Biochemist: The target is the toxin of the gammaproteobacterial YeeV-YeeU toxin-antitoxin system: MKTLPVLPGQAASSRPSPVEIWQILLSRLLDQHYGLTLNDTPFADERVIEQHIEAGISLCDAVNFLVEKYALVLPTSRDSAPVPALS

The starting design is a 74-residue minibinder: SDARKELKKKLFKDVIKILIEIIAENLGASDEDKKKAYEEAQKNEDEFFEIFFRNVVDLFDKIWDLMEKIKEKR

Computed backbone of the complex, before any changes:
Amino acid sequence: MKTLPVLPGQAASSRPSPVEIWQILLSRLLDQHYGLTLNDTPFADERVIEQHIEAGISLCDAVNFLVEKYALVLPTSRDSAPVPALS
Amino acid sequence: SDARKELKKKLFKDVIKILIEIIAENLGASDEDKKKAYEEAQKNEDEFFEIFFRNVVDLFDKIWDLMEKIKEKR
Repeated sequence: MKTLPVLPGQAASSRPSPVEIWQILLSRLLDQHYGLTLNDTPFADERVIEQHIEAGISLCDAVNFLVEKYALVLPTSRDSAPVPALS
Repeated sequence: SDARKELKKKLFKDVIKILIEIIAENLGASDEDKKKAYEEAQKNEDEFFEIFFRNVVDLFDKIWDLMEKIKEKR
């Protein structure tokens, strides 16, 4: 995790696109909090990410949706409170 | 509910750290530059949180511009 993920190959610039920003953040947050990869979720398909951005859905709401739909719990808290799936 | 607010706060803090790390690697910024960026985000936490909540791409751009300025002042 020392560099940005290898971005889609057409960008010569250093600044990632909105889709790439979402990919990076979702990948990191899912791994850190839930032990999941992006491929475990619908957001593996970047068209799904594009649709969420276009619809004005926040990253926070997208993560909350995953938590609620899949009843996700924090992997580091064994006897703990699961992440609440409330909306 | 308090649970949703807690999740939002956790996500915000984690996103700030992730963005500073990623942007710093892209800009060749030092650990000192990262520390200054984090301190500025904490100082202006309400503003950064509001941007995060509305549009994380705008937050990315704000942190990128902040770190460019910090690096240039060195």

Where do they meet?

Structural biologist: Binder helix 1 lies against target L25, L29, H33, C60 and V63. Helix 3 also reaches C60, while helix 4 covers target R15, P16, P18 and I21. All the structures and binding effects we discuss are computed, not measured.

Biochemist: Each mutant is compared with the parent sequence, the best design so far. What does E25I do?

Structural biologist: Predicted binding is unchanged. Binder E25, in helix 1, only grazes target L4, and isoleucine finds no lasting partner. The added hydrophobic surface apparently has nothing to bury itself against, and the replacement is not kept.

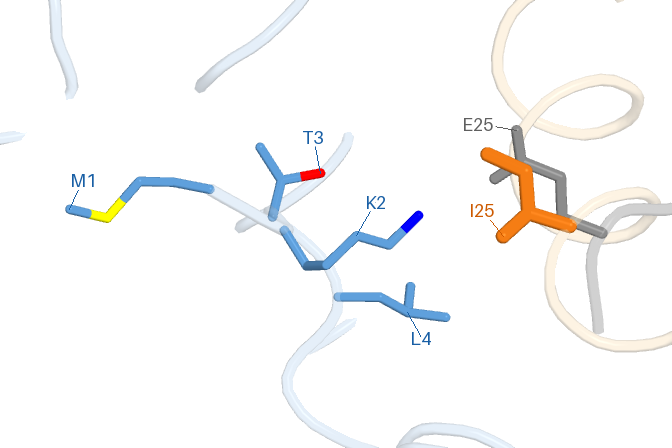
E25I near target M1, K2, T3 and L4, with the old side chain gray, the new one orange and target residues blue. Dashes in these pictures mark polar contacts in a single prediction; the text follows the consensus of the predictions, so the two can differ.

Biochemist: What about L7V, in the same helix?

Structural biologist: It is about equal by the score, so L7 stays. Leucine rests against target N64, whereas the shorter valine meets target L86 in a shifted pose. Binder L11 loses target V63, and binder V15 loses target L29. Different sets of contacts can evidently fare alike.

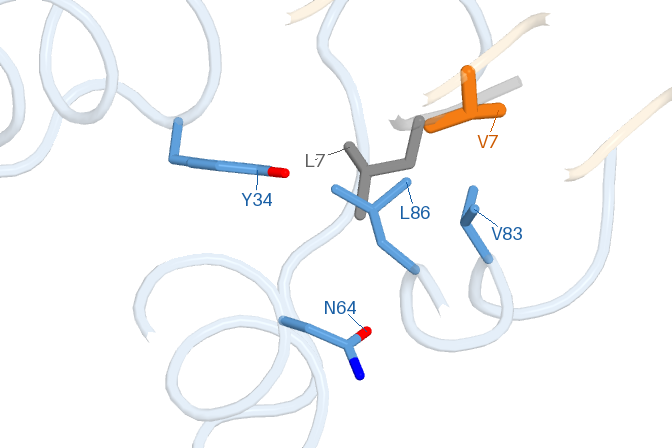
L7V with target Y34, N64, V83 and L86.

Biochemist: And V15A?

Structural biologist: The predicted effect is neutral, and the parent sequence stands. In helix 1, valine packs against target L25 and L29, which alanine hardly reaches. Binder L11 also loses target C60. The valine's packing seems dispensable.

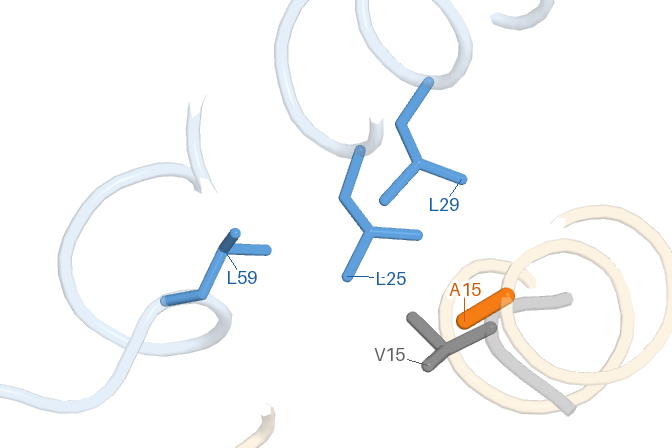
V15A beside target L25, L29 and L59.

Biochemist: What if V15A comes with F53T?

Structural biologist: Predicted binding is improved, and this becomes the parent sequence. In helix 3, F53 only brushes target S58, while T53 makes a backbone hydrogen bond with it. Binder A15 again makes little contact, and binder L11 trades target C60 for H33. Since V15A alone is neutral, F53T appears responsible, by itself or in combination. Removing the bulky ring may let the backbone settle closer.

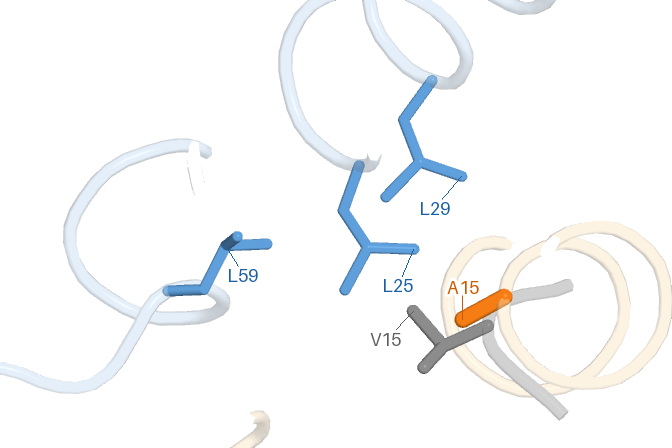
V15A in the double mutant, with target L25, L29 and L59.

Biochemist: How does K8Y fare?

Structural biologist: This mutant is predicted to bind more tightly, and Y8 is carried forward. Lysine at this helix 1 position lies against target C60. Tyrosine keeps that contact, adds packing against target N64 and hydrogen-bonds to target D61. A broad ring tipped with a hydroxyl plausibly suits this partly polar patch.

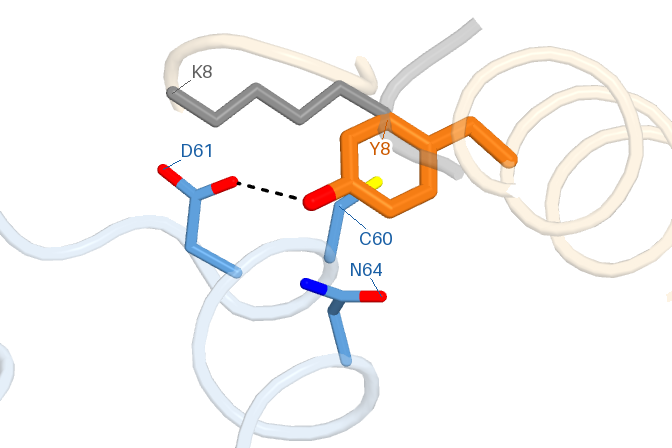
K8Y with target C60, D61 and N64.

Biochemist: What happens with T53I and D65E?

Structural biologist: Predicted binding stays about level, so neither is adopted. Like threonine, isoleucine touches target C60 and keeps the backbone hydrogen bond to target S58, suggesting that the hydroxyl is unnecessary. In helix 4, D65E gives up a salt bridge to target R15 despite conserving the charge.

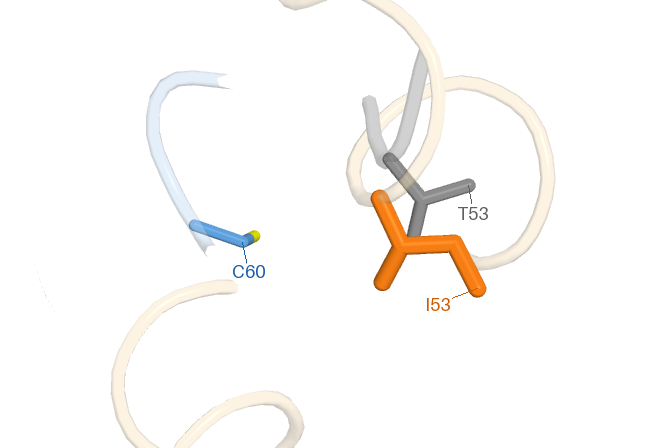
T53I next to target C60.

Biochemist: And N26E with D65E?

Structural biologist: The pair ties with the parent sequence by the score and is set aside. Binder N26, in helix 1, skims target V6 and S14, and glutamate merely skims target S13 and S14. The bridge from position 65 to target R15 again disappears without a net cost, so it probably contributes little.

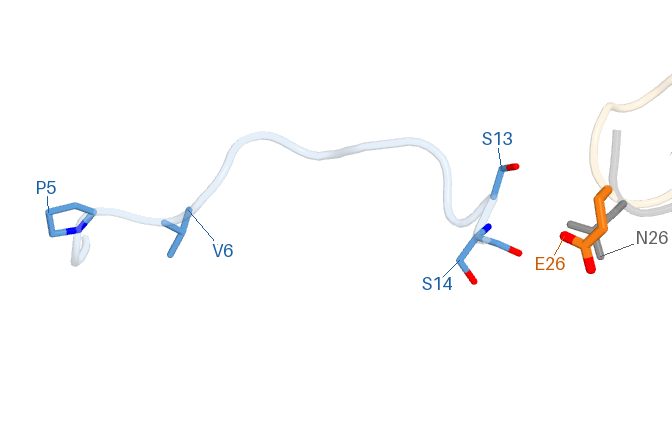
N26E near target P5, V6, S13 and S14.

Biochemist: What do L11I and D61M do together?

Structural biologist: They are predicted to impair binding and are dropped. Binder L11, in helix 1, nestles against target L29, H33 and V63. Isoleucine, which branches nearer the backbone, exchanges H33 for C60. In helix 4, methionine cannot maintain binder D61's salt bridge to target R15. Either change could account for the decline.

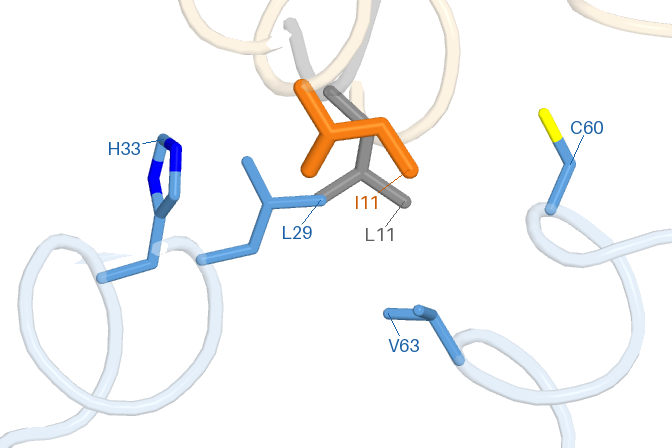
L11I among target L29, H33, C60 and V63.

Biochemist: How about D14S with I22R?

Structural biologist: The predicted effect is positive, and both helix 1 replacements enter the parent sequence. Serine keeps aspartate's hydrogen bond to target H33 and also packs against that residue, perhaps because a small, neutral side chain fits more snugly. Arginine lies against target I24, as isoleucine does. Neither replacement appears alone, so the credit belongs to the pair.

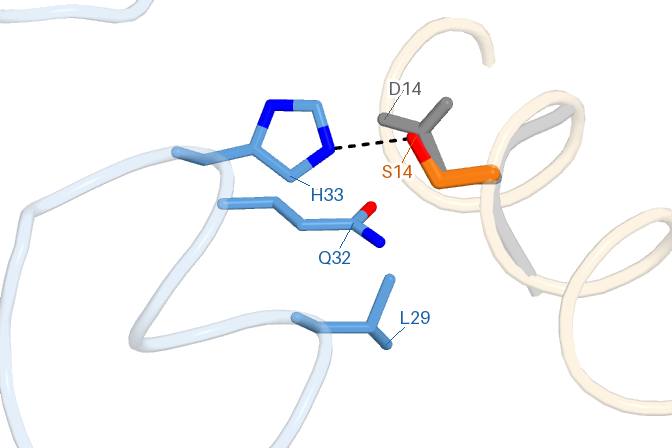
D14S with target L29, Q32 and H33.

Biochemist: What is the result of L11N?

Structural biologist: Predicted binding is reduced, so leucine stays. Asparagine retains target L29 but loses H33 and V63, and a new contact between binder K10 and target H33 does not make up for it. A polar amide is probably a poor match for this largely hydrophobic patch.

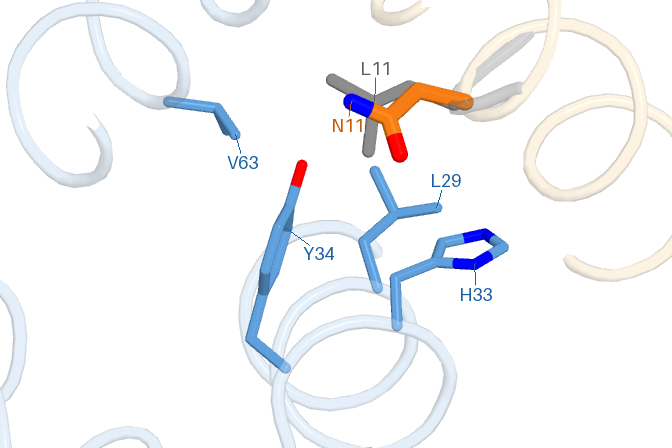
L11N with target L29, H33, Y34 and V63.

Biochemist: And E25K plus V56A?

Structural biologist: There is no appreciable change in predicted binding, and neither is retained. Binder position 25 has no persistent contact with either charge. In helix 4, V56 touches target W22, L25 and L59, while alanine reaches only L59. Binder L11 also loses target H33. The contacts do not explain why these losses are tolerated.

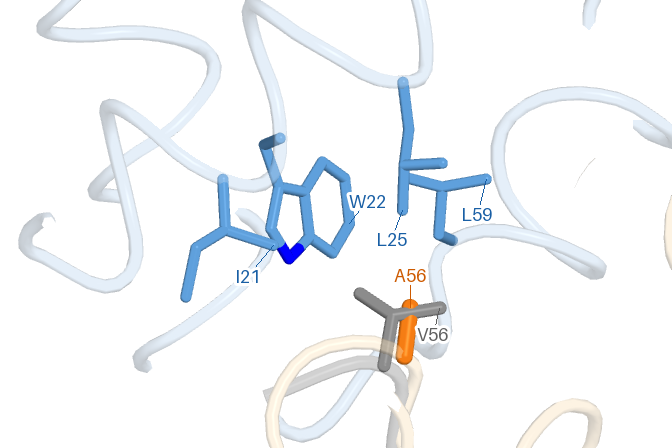
V56A near target I21, W22, L25 and L59.

Biochemist: What about L11Y with V57W?

Structural biologist: That mutant is inferior by the score and is discarded. Tyrosine keeps leucine's partners and adds packing and a hydrogen bond with target Y34. In helix 4, tryptophan extends valine's contacts with target P18 and I21 to P16 and S17. Binder N26 also gains a hydrogen bond to the backbone of target S14. However, binder L7, S14 and I18 lose their packing against target N64, H33 and L29, respectively. One or both large rings may win local contacts at the expense of helix 1's overall fit.

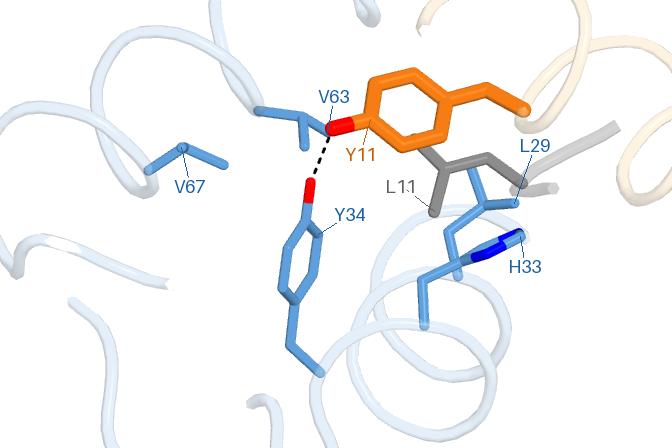
L11Y among target L29, H33, Y34, V63 and V67.

Biochemist: How do R22K and R54F compare with the parent sequence?

Structural biologist: Predicted binding is unchanged, so both arginines remain. Lysine lies against target I24 much as binder R22 does, presumably through its similar hydrocarbon stem. Position 54, in helix 3, makes only glancing contact with target S58 either way.

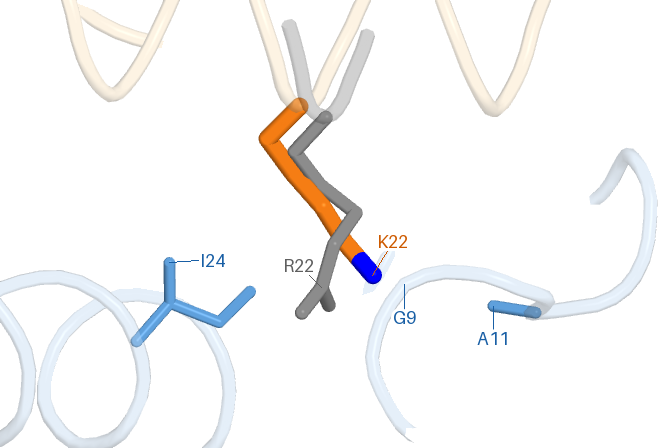
R22K with target G9, A11 and I24.

Biochemist: And F52Y?

Structural biologist: It is predicted to bind more weakly, and F52 stays. Both rings pack from helix 3 against target C60, and binder K10 gains target H33 in the mutant, so the contacts offer no clear explanation. One possibility is that the added hydroxyl sheds water without finding a hydrogen-bond partner.

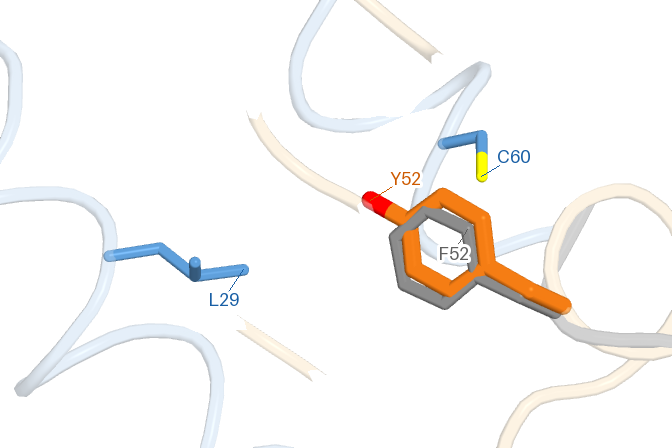
F52Y beside target L29 and C60.

Biochemist: What comes of Y8K with R22E?

Structural biologist: The predicted effect is negative, and the parent sequence holds. Returning to lysine preserves contact with target C60 but forfeits the packing against target N64 and the hydrogen bond to target D61. Glutamate, like arginine, touches target I24. Given the gain from K8Y alone, losing tyrosine is the likely cause, although R22E may contribute.

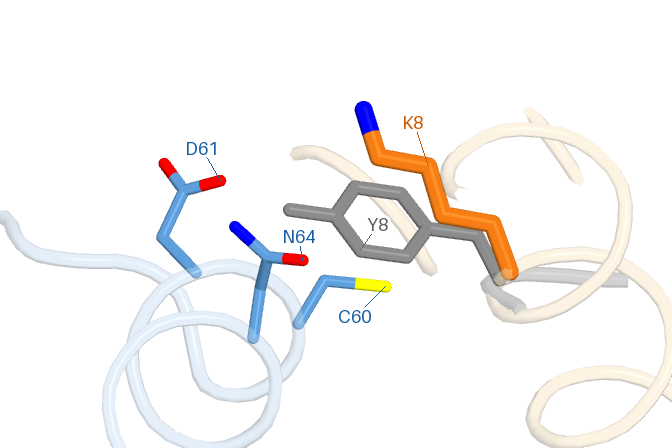
Y8K with target C60, D61 and N64.

Biochemist: How about E25K with W64Y?

Structural biologist: The mutant is comparable by the score and is not taken forward. Binder position 25 still has no stable partner. In helix 4, tyrosine rests against target R15 just as tryptophan does, so either aromatic face seems to suit that arginine.

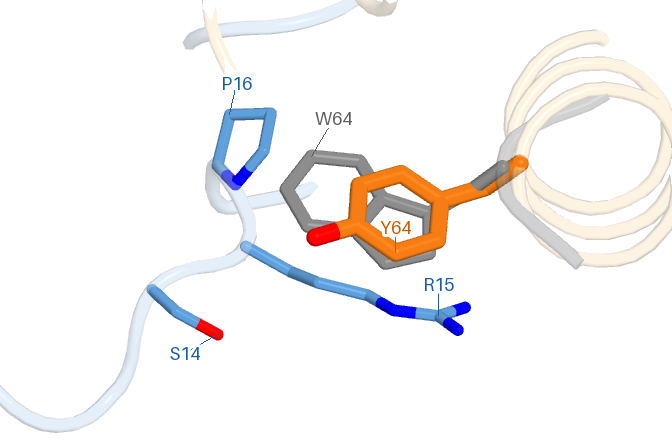
W64Y near target S14, R15 and P16.

Biochemist: And R22E with T53L?

Structural biologist: The predicted effect is neutral, leaving R22 and T53 in place. Glutamate keeps the contact with target I24 and here adds a salt bridge to target R28. Leucine loses the backbone hydrogen bond to target S58, only brushing S58 and C60. The gain and loss may cancel, or both may be minor.

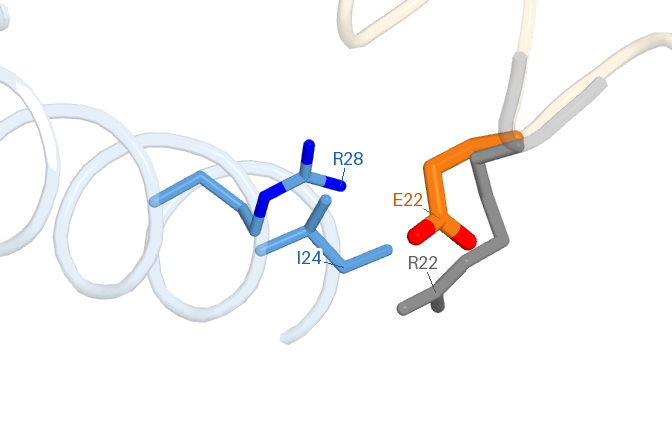
R22E with target I24 and R28.

Biochemist: What do E25K and F60M do?

Structural biologist: Predicted binding is about the same, and neither is kept. Binder position 25 remains unengaged, while methionine in helix 4 takes over phenylalanine's packing against target P16 and I21. Binder V56 gains target I21 and binder W64 gains target P16, but binder L11 loses target H33. A flexible hydrophobic chain can apparently stand in for the ring.

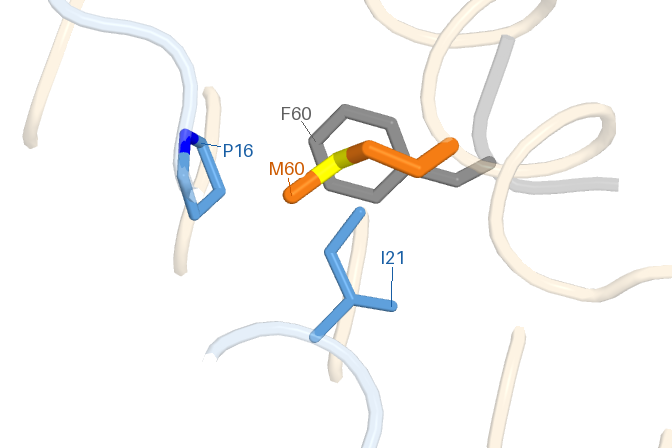
F60M beside target P16 and I21.

Biochemist: Which design is best overall?

Structural biologist: The one carrying K8Y, D14S, V15A, I22R and F53T. It is far superior to the starting design by the score, and its interface is predicted with confidence.

Its sequence is: SDARKELYKKLFKSAIKILIERIAENLGASDEDKKKAYEEAQKNEDEFFEIFTRNVVDLFDKIWDLMEKIKEKR

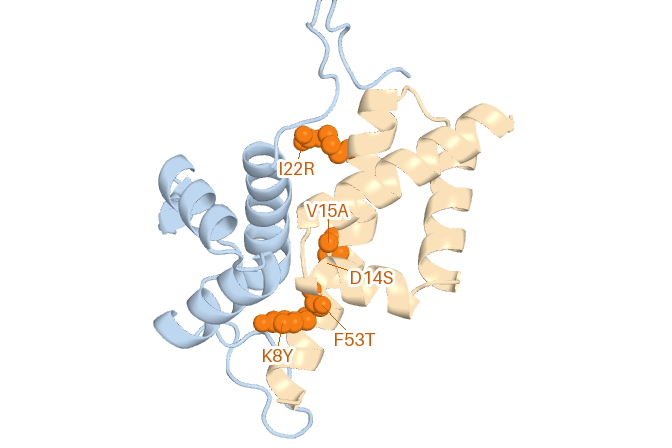
The whole final complex, with the target pale blue, the binder pale orange and side chains that differ from the start as orange spheres.

Biochemist: So what does this target want from a binder?

Structural biologist: The clearest predicted preferences are at binder positions 8, 11 and 52: a tyrosine spanning target C60, D61 and N64, a leucine against target L29, H33 and V63, and a phenylalanine against target C60. The predictions also favor two binder pairs. One is a small polar S14 at target H33, together with R22 at target I24. The other is A15 together with T53, where a nonaromatic residue seems to suit target S58.

Binder I18, L19, V56, V57 and F60 supply further hydrophobic packing, while binder D61, W64 and D65 meet target R15 with negative charges and an aromatic face. Positions 22, 53, 56, 60, 64 and 65 show some latitude, though only in double mutants, and the replacements at peripheral positions 25, 26 and 54 bring no evident gain.

The predictions argue against asparagine at 11, tyrosine at 52 and a return to lysine at 8. They also disfavor L11I with D61M, and enlarging 11 and 57 together. They favor designs that add contacts while preserving the packing along helix 1.